# A nanobody against a bacterial toxin, substitution by substitution

The nanobody in this study covered a largely helical face of a bacterial toxin, where aromatic and aliphatic side chains lay beside acidic ones.

Target: MNYRISNEAFNDLEKIWLYTFENWSLKQADHYFDLLINEIEYLSKNPESGKDYSKIRKGYCRSRVKSHFIFYKINLKDKEIEIIRILHQQMDISTRLDE

Starting nanobody: QVQLVETGGGLVQAGGSLRLSCATSGFISRFYHTGWYRQAPGKERELVASILNSGYTIYADSVKGRFTISRDNAKNTISLEMNSLKPDDTAVYYCNIRRPTRSRLRNWGQGTQVTVSS

Backbone model:
């Protein structure tokens, strides 16, 4: 499948990169960013590999990379996944998904 | 593929100024990491300045207060204004754009030479 990254997920990626850069290094920020992108590409090819999150949010799936969850939806008609949010595991997930 | 063309390099006296420009052949509004790197002979390529999608800017310590990065998404350009230039700033300057996908397919330009004489 193809994938699309929502504006909100773009902002999440940028904030994660910046946080990692400020607290560790450029190399670590780039590495962690690459881990997130690699998982997104993997999910586009294996959309069922994530955890079903529908009981908490209708139509959502979830995958984990280190300390972050990638939340996505599968659009079978368009043969794509949409990356909705990328949130730290310690965040208030319910509140952040409503933004 | 996005192509990059750096311009604005040249020979300048210490204390002088230059403005580098990077024109892109494609849309850059969705890139996460756009910036300028430099490489002096015998040294590794290093980050000089970066501007994030949000507009947040990052500078190497050696250039803070002297260099300013900017981006014009409507014109698909990234600029580096360099003031108070020092001989240590002598290097080939490269524009770089990192896409949100396939970070390993980084786009580099051909580079533009900046030479600062004492």

Numbering runs sequentially along each chain, not by an antibody scheme. The target's helices presented F10, W17, L18, F21 and F33, along with acidic E14, D30, D34 and E41. All structures and effects on binding were computed, not measured. Each mutant was built from and compared with the best design so far, called the parent.

## 1. Y32F and N53Y

Binder Y32, in CDR1, packed against target F10 and F33, while N53, in CDR2, made a backbone hydrogen bond with target E14. The predicted result of Y32F with N53Y was a gain in binding, and this mutant became the parent.

F32 additionally reached target L13, E14 and W17. Y53 kept the backbone bond, packed on target F10 and hydrogen-bonded to N7. Broader aromatic packing probably outweighed the hydrogen bonds lost from binder R30 to target I5 and N7, and from binder Y56 to target E22. Neither substitution could be credited alone.

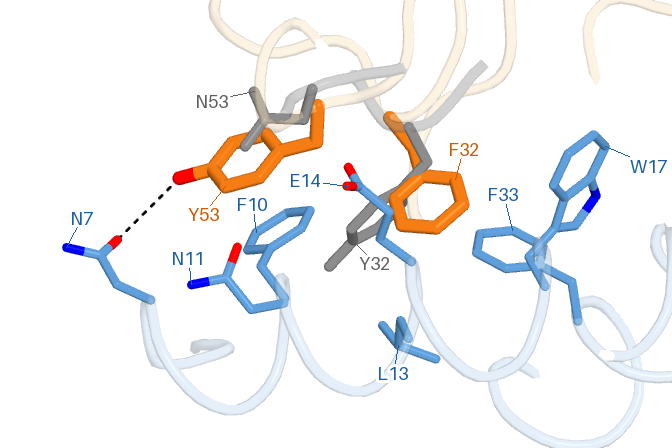
Y32F and N53Y near target N7, F10, E14, W17 and F33, with old side chains gray, new ones orange and target residues blue. Throughout, dashed lines are the polar contacts of just the one model drawn; the text counts only contacts that most of the models share.

## 2. R30N

Binder R30, in CDR1, now had no steady contact with the target. With R30N, the nanobody was expected to bind about as tightly, so the parent stayed. Asparagine made no lasting contact either, which plausibly explained the indifference.

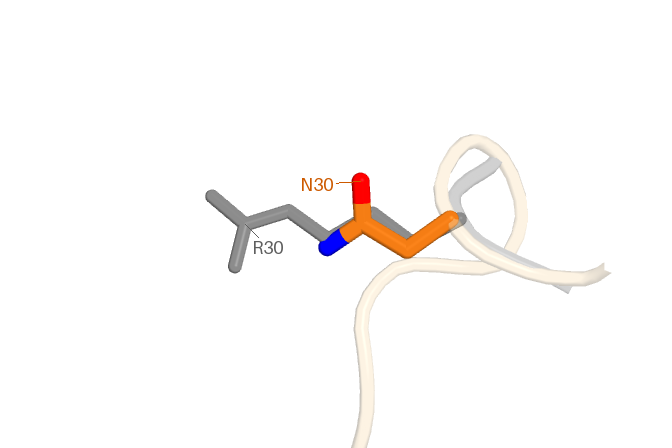
R30N, with no target residue close enough to be drawn.

## 3. Y53L and R106V

Binder Y53 touched target N7, F10 and E14, and R106, in CDR3, formed a salt bridge with target D30. There was reason to expect that Y53L with R106V weakened binding, and the parent was kept.

L53 retained only the backbone bond to E14, and V106 did not engage the target. Losing the aromatic ring, the charge pair or both could have been responsible.

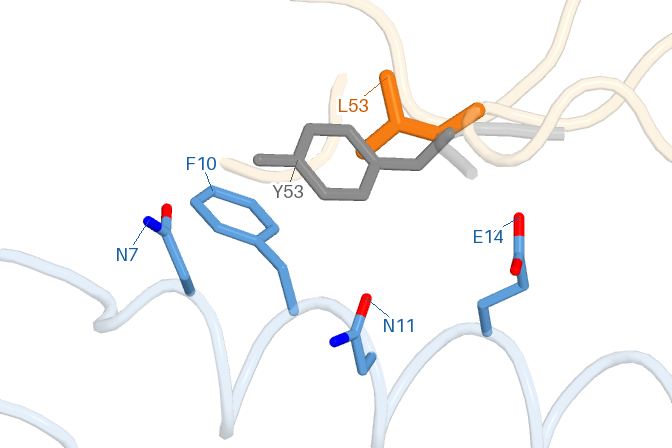
Y53L near target N7, F10, N11 and E14.

## 4. S54K and Y56S

In CDR2, binder S54 hydrogen-bonded to target E14 through both backbone and side chain, and Y56 packed on target L18. The S54K and Y56S mutant was predicted to be a far weaker binder and was discarded.

No reliable pose emerged. Lysine might have been expected to suit a glutamate, but it may not have fitted where the small serine did, and shrinking Y56 probably uncovered L18.

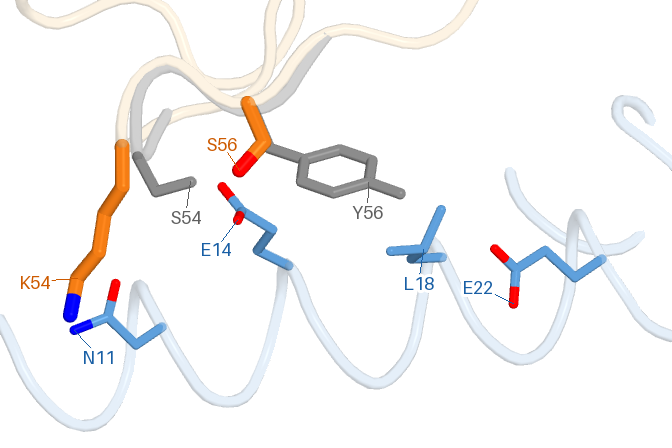
S54K and Y56S laid onto the parent's pose, near target N11, E14, L18 and E22.

## 5. Y53M

Y53M changed only the binder tyrosine that packed on target F10 and bonded to N7 and E14. Against the parent, it likely lost on binding and was not kept.

Methionine preserved the F10 packing and the backbone bond to E14, but not the bond to N7. Together with Y53L, this suggested that a hydrophobic side chain alone could not replace tyrosine's flat ring and hydroxyl.

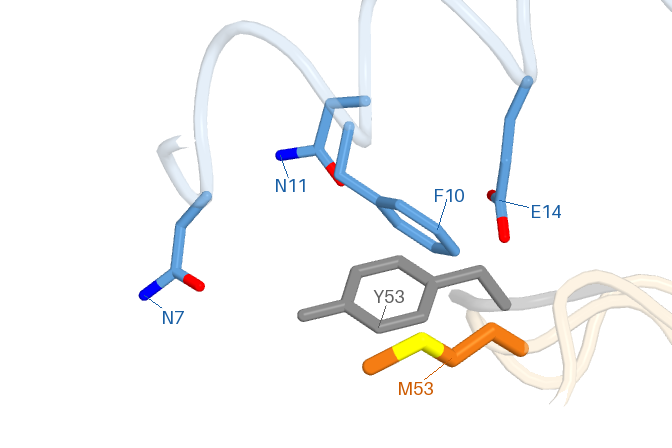
Y53M near target N7, F10, N11 and E14.

## 6. Y56W and R102L

Binder Y56 rested on target L18. R102, in CDR3, engaged target E41 through packing, a salt bridge and a backbone hydrogen bond, though it lay near the like-charged target K45. The forecast for Y56W with R102L was poorer binding, so the parent stood.

W56 had no stable contact despite its larger ring. L102 kept the packing and backbone bond, shedding both the salt bridge and the repulsion. The lost L18 contact was a plausible cause, but was not tested separately.

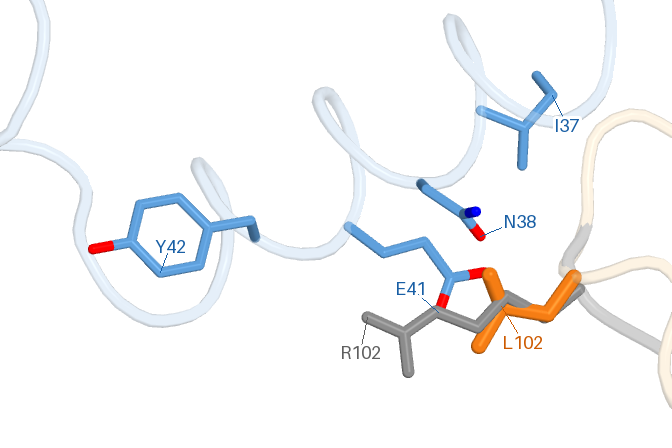
R102L near target I37, N38, E41 and Y42.

## 7. H33V, L52Y and I58L

Binder H33 in CDR1 and L52 and I58 in CDR2 all packed on target W17; L52 also touched target E14, and I58 target F21. For H33V, L52Y and I58L together, the computed result was a large loss, and none was retained.

The mutant could not be placed with confidence. Reshaping so much of the surface around one tryptophan may have spoiled the fit.

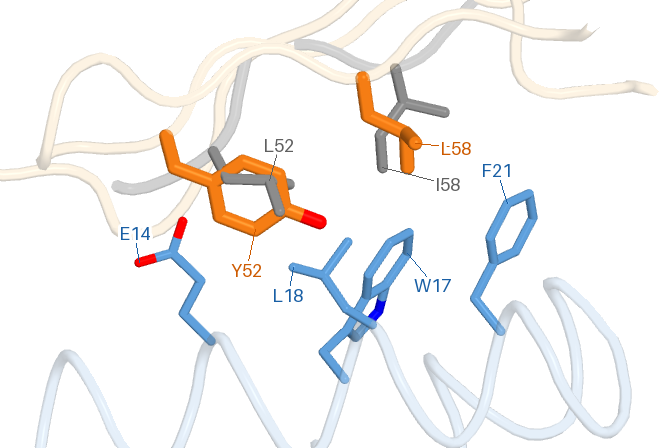
I58L and L52Y near target E14, W17, L18 and F21.

## 8. Y53L, S54A and R102Y

Binder Y53 and S54 held target N7, F10 and E14, while R102 paired with target E41. With Y53L, S54A and R102Y, the nanobody was expected to bind far less tightly, leaving the parent in place.

The pose was too uncertain to yield contacts. Leucine and alanine lack the hydroxyls that had bonded to N7 and E14, and tyrosine lacks arginine's charge, so several losses may have accumulated.

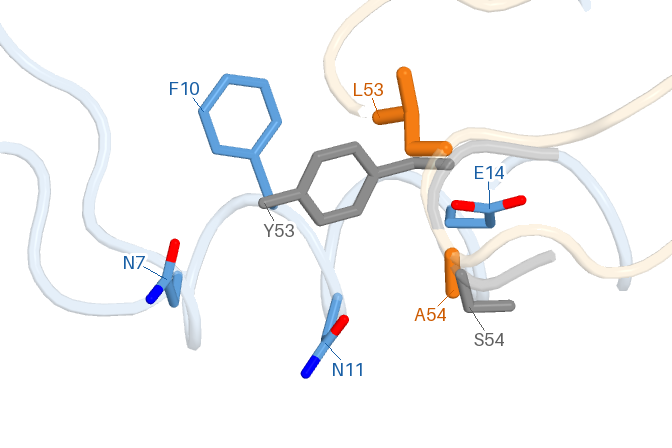
Y53L and S54A near target N7, F10, N11 and E14.

## 9. S54A, R98K and R102N

Binder S54 bonded to target E14, and R102 to target E41. R98, in CDR3, packed on target D30 and F33 and formed salt bridges with D30 and D34. The prediction was that S54A, R98K and R102N made binding much weaker, and the mutant was dropped.

No dependable pose was found. Lysine keeps the charge but lacks arginine's broad guanidinium group for spanning neighboring carboxylates. The other substitutions also removed partners for acidic residues, so the cause remained open.

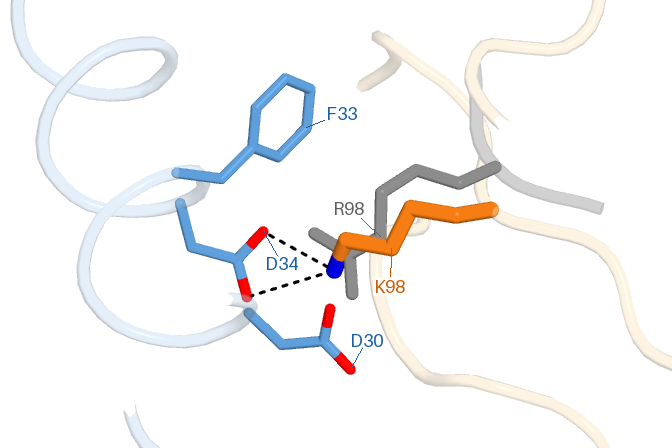
R98K near target D30, F33 and D34.

## 10. P100A and T101R

In CDR3, binder P100 packed on target F10 and made a backbone hydrogen bond with Y3 on a target strand. T101 only grazed target Y3, I37 and E41. The P100A and T101R mutant was modelled as the stronger binder and became the parent.

Both new residues made the same contacts as the old, so contacts did not explain the gain. Altered loop flexibility or added positive charge near an acidic surface were possibilities only.

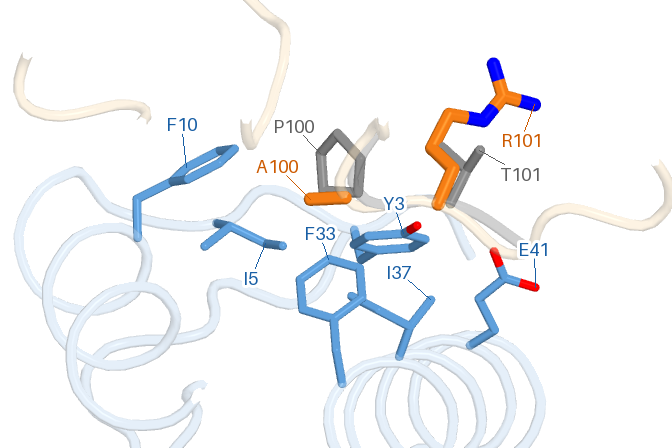
P100A and T101R near target Y3, F10, I37 and E41.

## 11. H33R

Binder H33 packed against target W17. Compared with the parent, H33R likely won on binding, and it was carried forward.

Arginine kept the W17 packing and added a salt bridge to target D30. Its long chain and charged tip apparently suited a site where an aromatic ring adjoined a carboxylate. The gain came even though binder R98 lost its packing on target F33, and binder R102 its salt bridge to target E41.

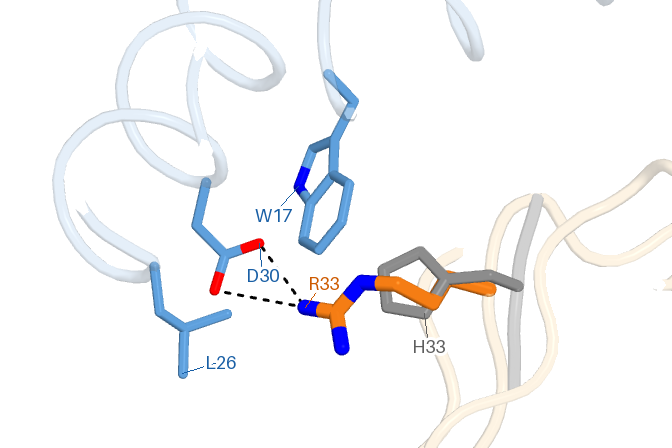
H33R near target W17, L26 and D30.

## 12. R30N and I58V

Binder R30 now brushed target F10, and I58 packed on target W17 and F21. The predicted verdict on R30N with I58V was essentially unchanged binding, so the parent remained.

N30 brushed F10 as before. The shorter V58 kept F21 but let go of W17, and binder R98 stopped packing on target D30. These contacts seemed dispensable here, perhaps because other binder residues still covered W17 and D30.

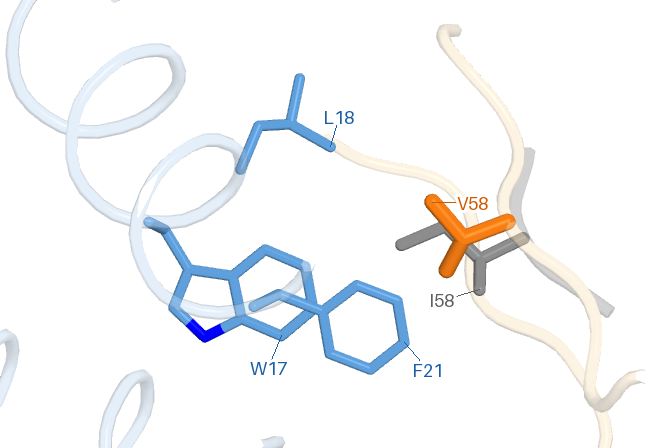
I58V near target W17, L18 and F21.

## 13. I58V, R102P and R104G

Binder I58 touched target W17 and F21, R102 engaged target N38 and E41, and R104, also in CDR3, had no lasting contact. For I58V, R102P and R104G, the computed result was parity, and the parent was retained.

V58 again kept only F21, and G104 made no contact. P102 gave up hydrogen bonding but packed on target I37 and E41. Binder R98 lost target D30 while regaining target F33. The gains and losses may have balanced.

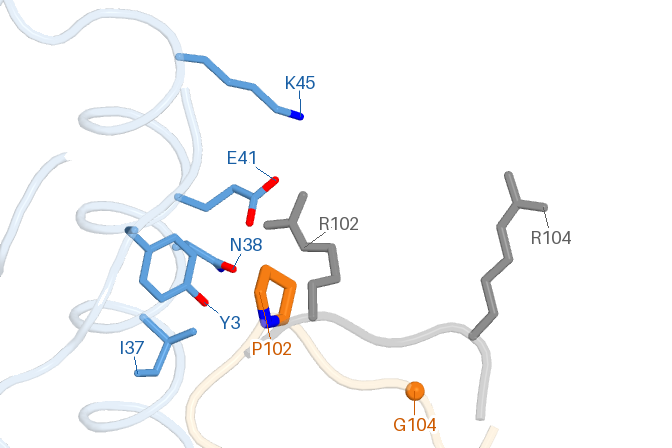
R102P and R104G near target Y3, I37, N38, E41 and K45.

## 14. R33L, L52Y and S54N

Binder R33 linked target W17 and D30, L52 packed on target E14, W17 and L18, and S54 bonded to E14. With R33L, L52Y and S54N, much weaker binding was expected, and the mutant was set aside.

It had no trustworthy pose. Leucine could not pair with D30, and larger side chains at 52 and 54 may have crowded the target helix. L52Y had also appeared in mutant 7, but never alone.

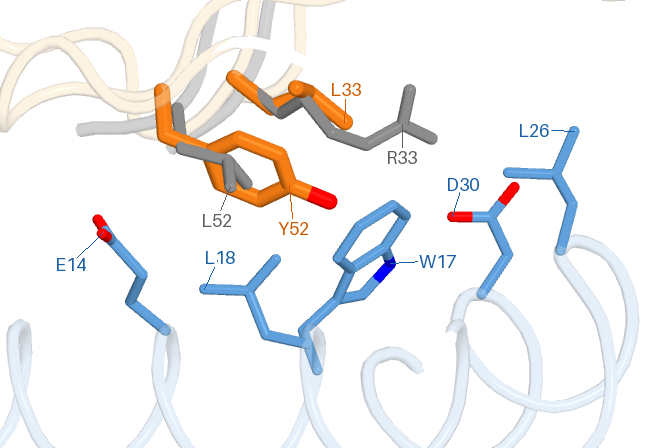
L52Y and R33L laid onto the parent's pose, near target E14, W17, L18, L26 and D30.

## 15. R33W

R33W replaced the binder arginine that contacted target W17 and D30. There was reason to expect weaker binding, so arginine stayed.

Tryptophan made only glancing contact with either residue. Binder R106 picked up a salt bridge to D30 and binder R98 packed on target F33, apparently without compensating. Reach and charge seemed to matter more here than aromatic bulk.

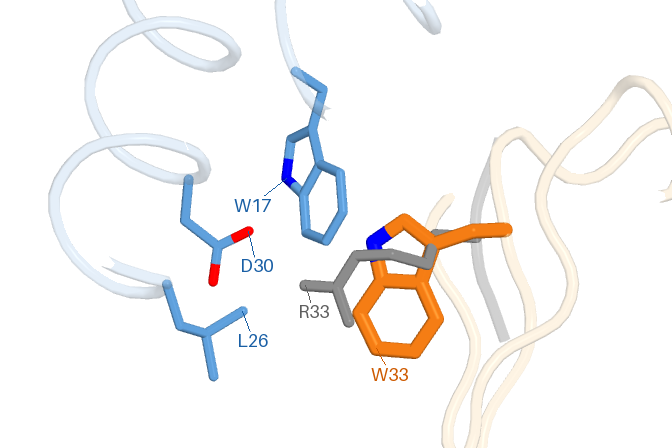
R33W near target W17, L26 and D30.

## 16. R30N, F31P and R102P

In CDR1, binder R30 grazed target F10 and F31 had no steady contact, while R102 in CDR3 bonded to target N38 and E41. The R30N, F31P and R102P mutant was predicted to be the stronger binder and replaced the parent.

N30 now packed on F10, P31 touched it lightly, and P102 packed on target I37 and E41. Binder Y53 also gained packing on target N11. R30N and R102P had earlier appeared in mutants predicted to tie, so F31P may have helped by shaping CDR1, although no mutant isolated it.

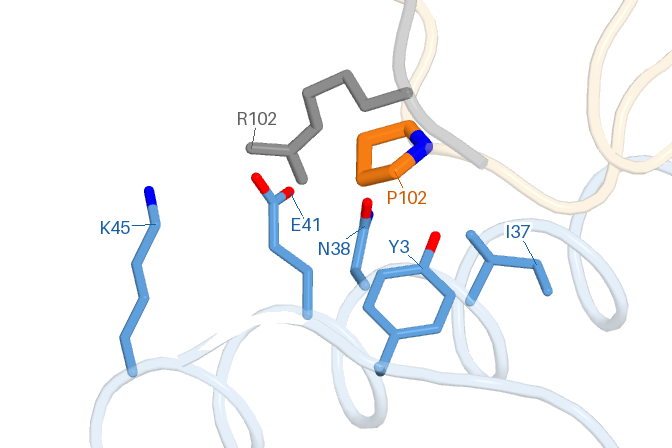
R102P near target Y3, I37, N38, E41 and K45.

## What the predictions favored

Mutant 16 was the best design overall, with a confidently modelled interface and far better predicted binding than the start. It carried R30N, F31P, Y32F, H33R, N53Y, P100A, T101R and R102P.

Final nanobody: QVQLVETGGGLVQAGGSLRLSCATSGFISNPFRTGWYRQAPGKERELVASILYSGYTIYADSVKGRFTISRDNAKNTISLEMNSLKPDDTAVYYCNIRRARPSRLRNWGQGTQVTVSS

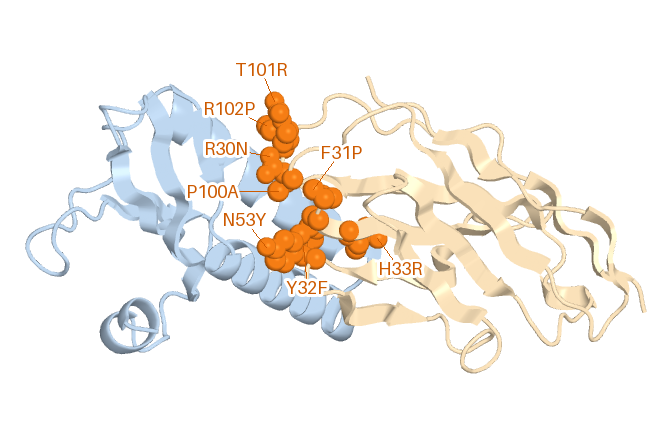
The final complex, with the target pale blue, the binder pale orange and side chains that differ from the start as orange spheres.

The predictions favored close packing over target F10, W17, L18 and F21, supplied by aromatic binder F32, Y53 and Y56 and aliphatic L52 and I58. Tyrosine at 53 also offered a hydrogen bond to target N7, while the small, polar S54 engaged target E14. Target D30 and D34 called for positive partners, provided by binder R33, R98 and R106. Toward the edge, binder A100 made a backbone bond to target Y3, and P102 packed on target I37 and E41 without needing a charge. Binder position 30 tolerated asparagine, and 58 valine.

The clearest things to avoid were methionine in place of binder Y53 and tryptophan in place of R33. Every mutant that replaced S54 or introduced L52Y was predicted to bind far worse, and both that replaced Y56 also lost ground, although those substitutions always came with others.